# A helical minibinder against an EthD domain-containing protein

The surface covered by the binder is formed by two helical stretches of an EthD domain-containing protein from Bordetella genomosp. 8. One carries acidic, aromatic and aliphatic side chains, while the other mixes charged residues with small ones. The 79-residue minibinder lies across both, using its first and third helices. All structures and outcomes described here are predictions from models, and none has been checked by experiment.

Target sequence: MEVPMVKHISLIHRHPGESVADFRAYWLDVHSQLVKGVLPGLRKYVANFPVDVSHAEPLASGRQLSCDAIVELHFDSLDALKAAIRSPGWQSEKRKASSARLIDLSLNQYMIADEVPIALDA

Starting binder: DEDYKDALQDLVDIMRNKIEELKDNGVDPEDIEAVEAQLEAIEALLETLKDDPKEMRKFIRAVRELMETMNELEERRRR

Predicted structure:
Amino acid sequence: MEVPMVKHISLIHRHPGESVADFRAYWLDVHSQLVKGVLPGLRKYVANFPVDVSHAEPLASGRQLSCDAIVELHFDSLDALKAAIRSPGWQSEKRKASSARLIDLSLNQYMIADEVPIALDA
Amino acid sequence: DEDYKDALQDLVDIMRNKIEELKDNGVDPEDIEAVEAQLEAIEALLETLKDDPKEMRKFIRAVRELMETMNELEERRRR
């Protein structure tokens, strides 16, 4: 039986002047290791980077998101997410400094989402 | 600026702990010597690391290579 999952979703922006390549490298090779070490109960950790579709016809109505990435942090429940956020490691000045190095926090947006899988027909 | 270098030291500590796990799990001594040498090089880079994109790329590349090597050693052991 699958337990409903709760996600912390963040729309993040790199700092002015940093290249996309440098942003990705710091996150994937450095920051992610720190997050994994200090975020208890984390079940899945996903980075979503924009795909360049500037030469394609519109693929949906509306405007594309302007963020540099979407971060997903998955937990078994809202209570697990709350415990992780309150943990000493996550609240440490070192973790906060790494996050501020990676992310322009003045532009950060997030939501807490209830993940509901919709089955595709077999 | 200087605050995130303390976080980078935590990353070095994480990699050191992973090397200790590889030792405890019986990974060949020559492989351990190689990853320890890589970590020493990373520590040296961190000591003089400036907030310069070129220096940061060099540091990040070294970290990626060490992590890839350690993951390969761990995968081989699990087989």
């Amino acid at each position: 039986m699958e337990v409903p999952m709760v996600k912390h979703i963040s729309l993040i922006h790199r700092h002015p002047g940093e290249s996309v390549a440098d942003f990705r490298a710091y996150w994937l090779d450095v920051h992610s290791q720190l997050v994994k070490g200090v975020l208890p109960g984390l079940r899945k950790y996903v980075a979503n980077f924009p795909v360049d579709v500037s030469h394609a016809e519109p693929l949906a109505s509306g405007r594309q998101l302007s963020c540099d990435a979407i971060v997903e942090l998955h937990f078994d429940s809202l209570d697990a997410l709350k415990a992780a956020i309150r943990s000493p490691g996550w609240q440490s000045e070192k973790r906060k400094a790494s996050s501020a190095r990676l992310i322009d926090l003045s532009l950060n947006q997030y939501m807490i989402a209830d993940e509901v899988p919709i089955a595709l027909d077999a | 600026d200087e605050d995130y270098k303390d976080a980078l030291q935590d990353l070095v500590d994480i990699m050191r702990n992973k090397i200790e796990e590889l030792k405890d799990n019986g990974v060949d001594p020559e492989d351990i010597e190689a990853v320890e040498a890589q970590l020493e090089a990373i520590e040296a880079l961190l000591e003089t690391l400036k907030d310069d994109p070129k220096e940061m790329r060099k540091f990040i590349r070294a970290v990626r290579e060490l992590m890839e090597t350690m993951n390969e050693l761990e995968e081989r052991r699990r087989r």

Initially, the binder's helix 1 runs past target residues V30, Q33, L34, K94, A97 and R101, while helix 3 meets D22, A25, Y26 and D29. Salt bridges join binder D10, R57 and R64 to target K94, D22 and D29, respectively. Each candidate carries one or two substitutions in the best binder so far, called the incumbent, and is compared with it.

## The inner face of helix 1

If A7->W is introduced into the binder, binding is predicted to weaken. The original alanine rests against target K94, whereas the tryptophan candidate has no reliable docked arrangement. The indole ring probably needs more room than this position offers.

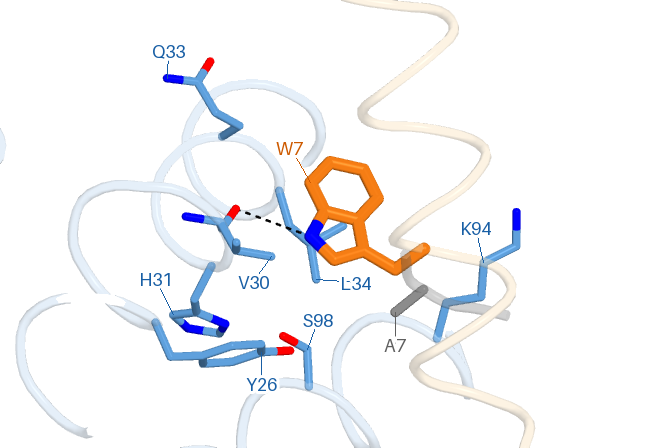
Binder substitution A7->W, with the old side chain in gray, the new one in orange, and target residues including Y26, V30, L34 and K94 in blue. In every panel, a dashed line is a polar contact in that particular model; a bond that most other predictions lack is treated as absent in the text.

In silico, the L8->F candidate's affinity declines sharply relative to the incumbent. The leucine only grazes target Y26 and V30, and with phenylalanine the binder cannot be placed with confidence. Light contact need not mean there is space for a rigid ring.

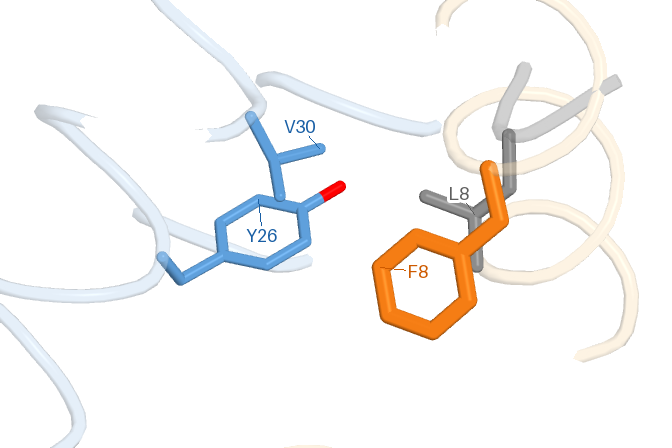
L8->F beside target Y26 and V30, with the candidate superimposed on the incumbent's pose.

With I14->P, the modelled association seems to deteriorate severely. Isoleucine lies against target L34, but the proline candidate yields no dependable complex. Proline lacks the amide hydrogen needed for helical hydrogen bonding, so it may distort helix 1 itself.

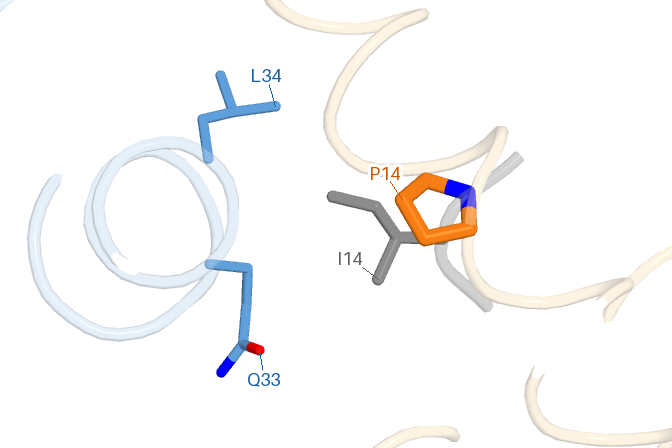
I14->P near target Q33 and L34, with the candidate overlaid on the incumbent's pose.

If L11->V/M15->N is introduced, binding is expected to improve. Valine keeps the leucine's contacts with target V30 and Q33, and asparagine forms a hydrogen bond to Q33 where methionine had no lasting contact. Binder I14 also shifts from target L34 to Q33. Pairing two amides is chemically sensible, but the gain cannot be assigned to either substitution alone. This candidate becomes the incumbent.

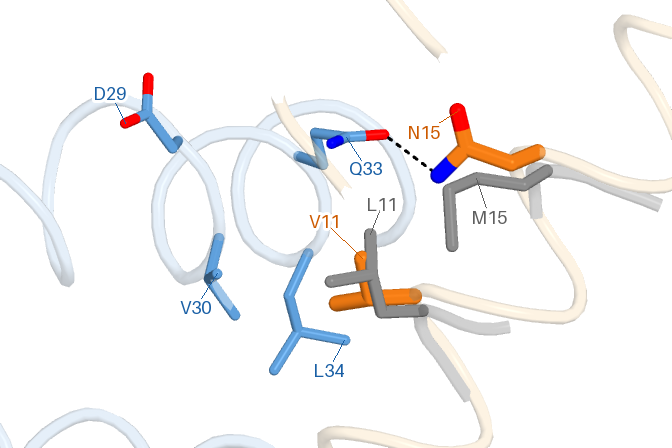
L11->V/M15->N with target D29, V30, Q33 and L34.

## Helix 3 and the acidic edge

In silico, the R57->L candidate's affinity falls far below the incumbent's. Leucine still touches target D22 but cannot reproduce the arginine's salt bridge. The likely cost comes from leaving a carboxylate beside a hydrocarbon instead of a compensating charge.

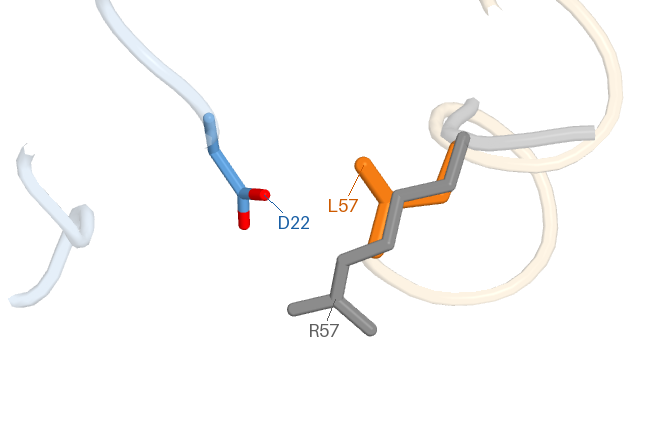
R57->L next to target D22.

With R64->K, the predicted association seems to hold. Lysine stays against target D29 without the arginine's salt bridge, and binder M56 gains contact with target Y26. This ion pair appears more dispensable than the one at D22, and the incumbent is retained.

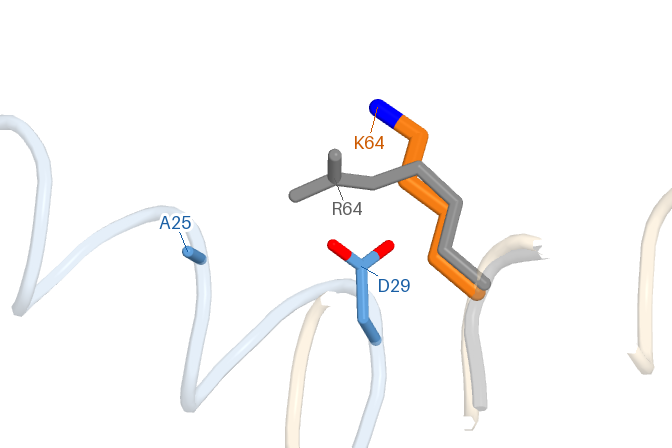
R64->K alongside target A25 and D29.

If V63->R is introduced, binding is predicted to weaken. Valine only brushes target D29 and Q33, while arginine donates a hydrogen bond to the D29 backbone. Binder L8 gains contact with target V30, but binder A7, N15 and I60 lose their interactions with target K94, Q33 and Y26, respectively. Accommodating the long side chain seems to cost more than its new bond returns.

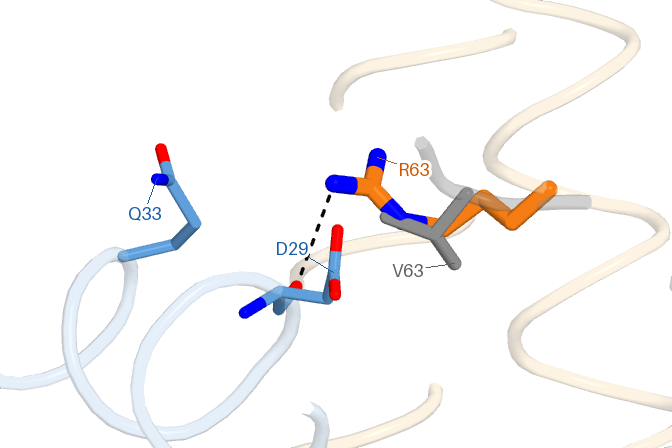
V63->R facing target D29 and Q33.

## Around target Y26 and R101

In silico, the L8->S/F59->I candidate's affinity drops steeply. In the incumbent, binder L8 sits against target Y26 and binder F59 lightly touches target V30, but the candidate has no trustworthy pose. Both substitutions remove hydrophobic bulk, which could undermine the interface or the binder's own packing. Their separate effects are unresolved.

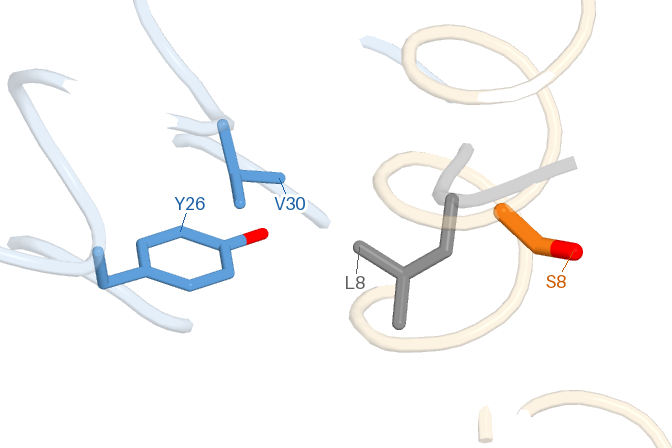
L8->S near target Y26 and V30, with the candidate superimposed on the incumbent's pose.

With Y4->L, the computed association seems to improve. Leucine preserves the tyrosine's contacts with target A97 and R101 and adds S98. Elsewhere, binder D3, M56 and F59 settle against target E93, Y26 and V30, respectively. A smaller, nonaromatic side chain plausibly lets both helices seat more closely, and this candidate takes over as incumbent.

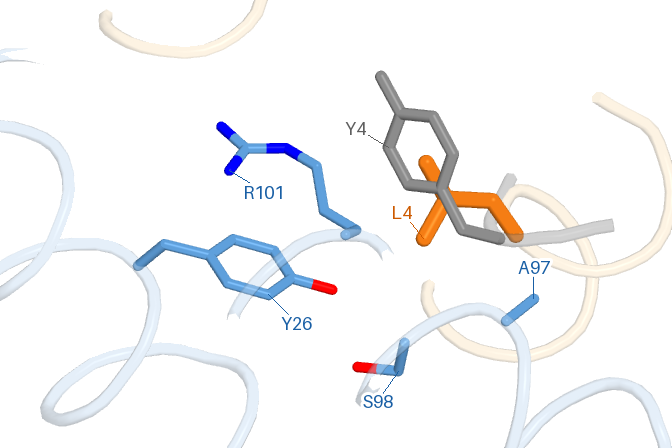
Y4->L among target Y26, A97, S98 and R101.

If M56->E is introduced, binding is expected to stay about the same. The methionine's contact with target Y26 gives way to packing and a salt bridge with target R101. The hydrophobic loss and electrostatic gain may roughly cancel, and methionine stays.

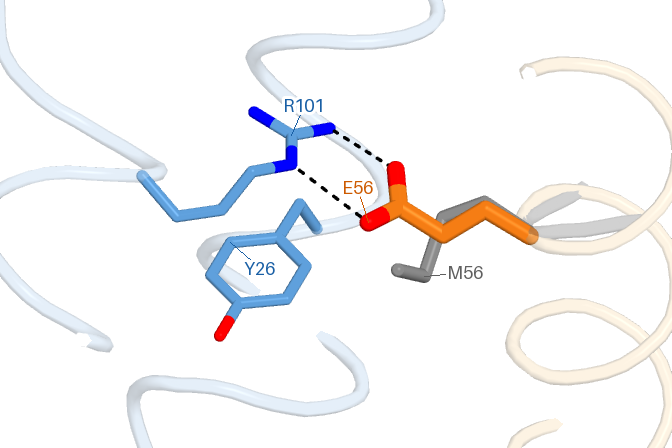
M56->E with target Y26 and R101.

In silico, the L4->F/N15->Y candidate's affinity declines relative to the incumbent. Phenylalanine keeps target R101 but trades A97 and S98 for Y26, while tyrosine lies against target Q33 without the asparagine's hydrogen bond. Binder F59 and M67 also lose contact with target V30 and Q33, respectively. A poorer aromatic fit at position 4 would agree with the earlier tyrosine result, although either substitution could be responsible.

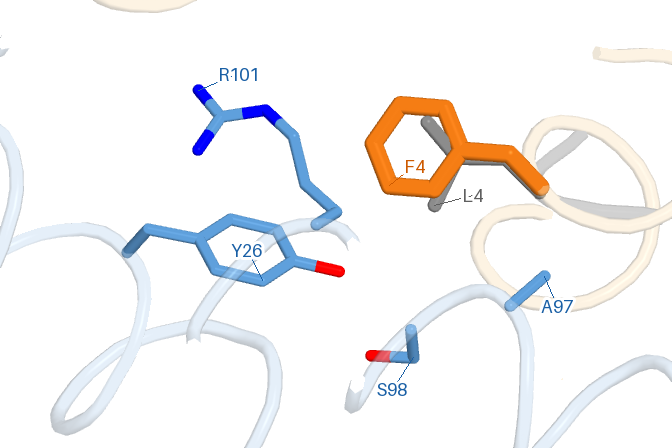
L4->F among target Y26, A97, S98 and R101.

With L8->R, the modelled association seems to deteriorate. Arginine keeps the leucine's contact with target Y26 and adds a hydrogen bond to it, but brings a positive charge close to target R101. Binder I14 also parts from target Q33. Repulsion may contribute here, and the phenylalanine result suggests that shape matters at this position too.

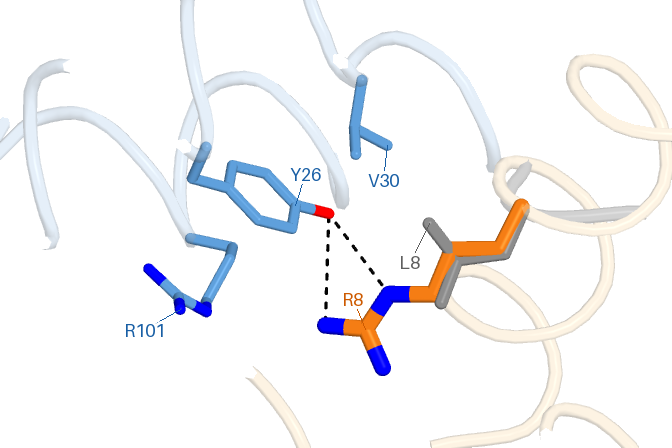
L8->R beside target Y26, V30 and R101.

## The margins of the interface

If D1->A is introduced, predicted binding remains about the same. The aspartate, in the binder's terminal loop, scarcely reaches target A97, and alanine makes no persistent contact. This position apparently contributes little, and the substitution is not kept.

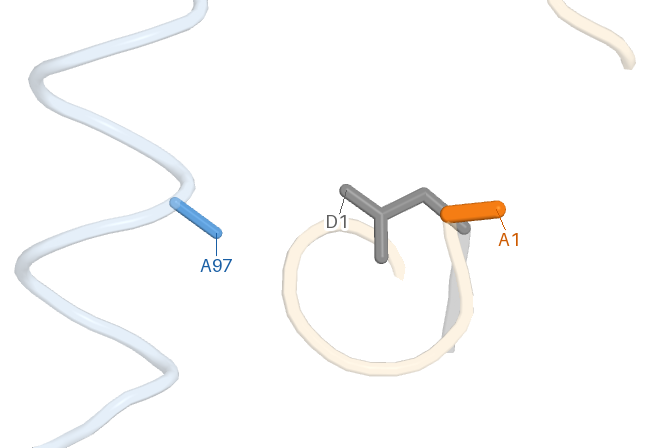
D1->A near target A97.

In silico, the R64->H candidate's affinity is on par with the incumbent's. By this stage the arginine rests against target D29 without a salt bridge, and histidine maintains that contact while adding a hydrogen bond. As with lysine, another polar side chain seems to serve equally well, so arginine remains.

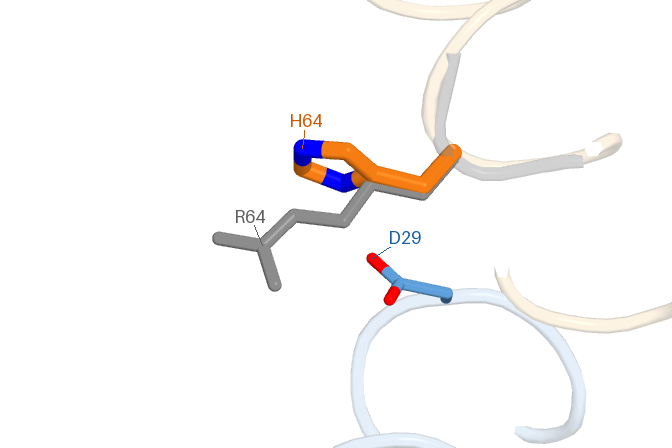
R64->H next to target D29.

With I14->V/F59->I, the predicted association seems to deteriorate greatly. The shorter residue at position 14 hardly reaches target Q33, and isoleucine at 59 loses the phenylalanine's contact with target V30. Binder V63 picks up V30, but binder L4, M56 and I60 lose target S98, Y26 and D29, respectively. Both candidates containing F59->I fare very poorly, which suggests a role for the ring, though neither isolates it.

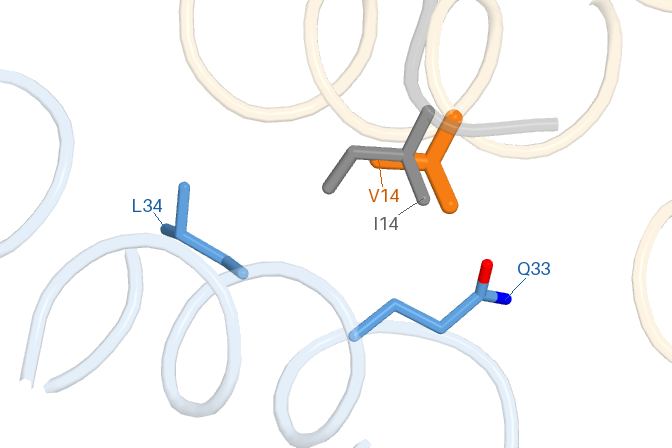
I14->V beside target Q33 and L34.

If D3->F is introduced, binding is expected to change little. Phenylalanine touches target E93 as the aspartate does, while removing the close approach of two negative charges. That relief brings no evident benefit, perhaps because water screens the repulsion, and the incumbent stands.

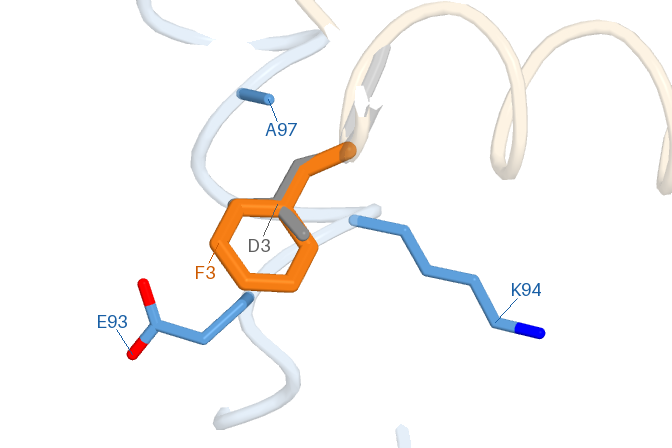
D3->F with target E93, K94 and A97.

## The pockets beside target V30

In silico, the I60->V candidate's affinity improves over the incumbent. Valine retains the isoleucine's contacts with target A25, Y26 and V30 and gives up D29. Binder V63 now meets target V30, while binder R57 keeps its salt bridge to target D22 but no longer packs against it. Trimming one carbon may let helix 3 fit this hydrophobic patch better, and the candidate becomes the incumbent.

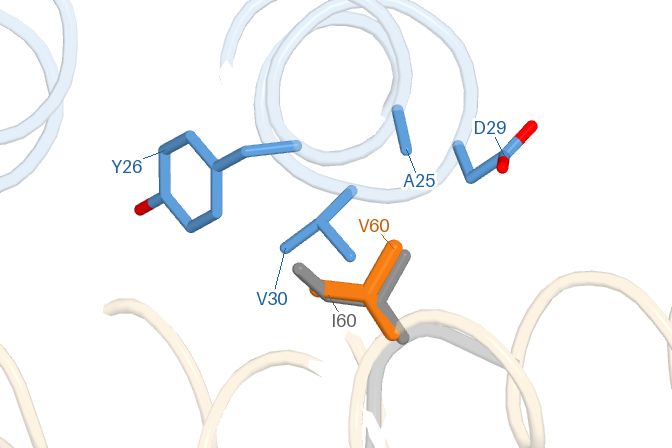
I60->V against target A25, Y26, D29 and V30.

With A7->M, the computed association seems to deteriorate sharply. Methionine extends beyond the alanine's partner, target K94, to reach L34 and S98, and binder R57 and V60 regain packing with target D22 and D29. However, binder L4, L8 and V63 separate from target A97, Y26 and V30, respectively. Together with the tryptophan result, this suggests that bulk at position 7 wedges the surfaces apart.

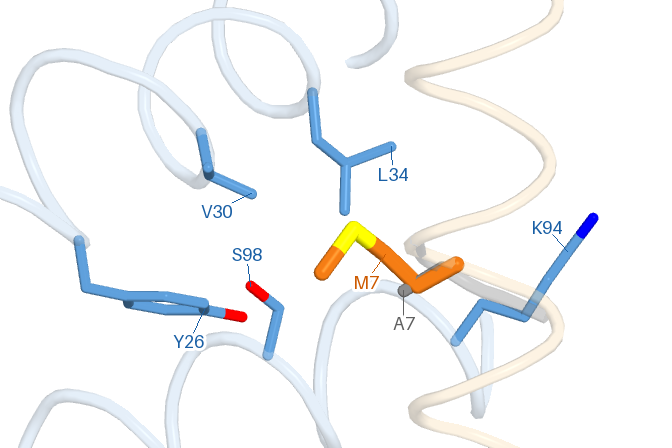
A7->M among target Y26, V30, L34, K94 and S98.

## The resulting interface

The best design overall carries Y4->L/L11->V/M15->N/I60->V. Its interface is modelled with confidence, and it is predicted to bind far better than the starting binder.

Final binder: DEDLKDALQDVVDINRNKIEELKDNGVDPEDIEAVEAQLEAIEALLETLKDDPKEMRKFVRAVRELMETMNELEERRRR

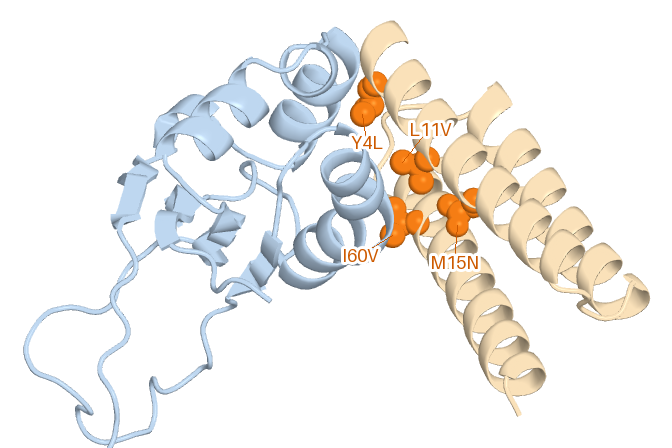
The whole final complex, with the target in pale blue, the binder in pale orange, and side chains that differ from the start as orange spheres.

The predictions favor a closely fitted hydrophobic centre built largely from modest side chains. Target A25, Y26 and V30 are best matched by valine at binder position 60, supported by L8, V11, F59 and V63. On the target's other helical stretch, leucine at binder position 4 suits A97, S98 and R101, and position 7 does best as alanine beside K94.

Around this centre, the models favor a positive partner for target D22, supplied by binder R57. Target Q33 is well served by binder I14 and a hydrogen bond from N15, although that asparagine's benefit appears only together with V11. The salt bridge from binder D10 to target K94 is present in both the starting and final designs, but D10 is never varied. Binder positions 1, 3, 56 and 64 tolerate the alternatives tried.

The changes to avoid, on these predictions, are bulk at binder position 7, phenylalanine or arginine at 8, proline within helix 1, loss of charge at 57 and arginine at 63. Aromatic residues at 4 and shrinking F59 also warrant caution. An added hydrogen bond or contact is no guarantee of stronger predicted binding, particularly when it displaces the packing around it.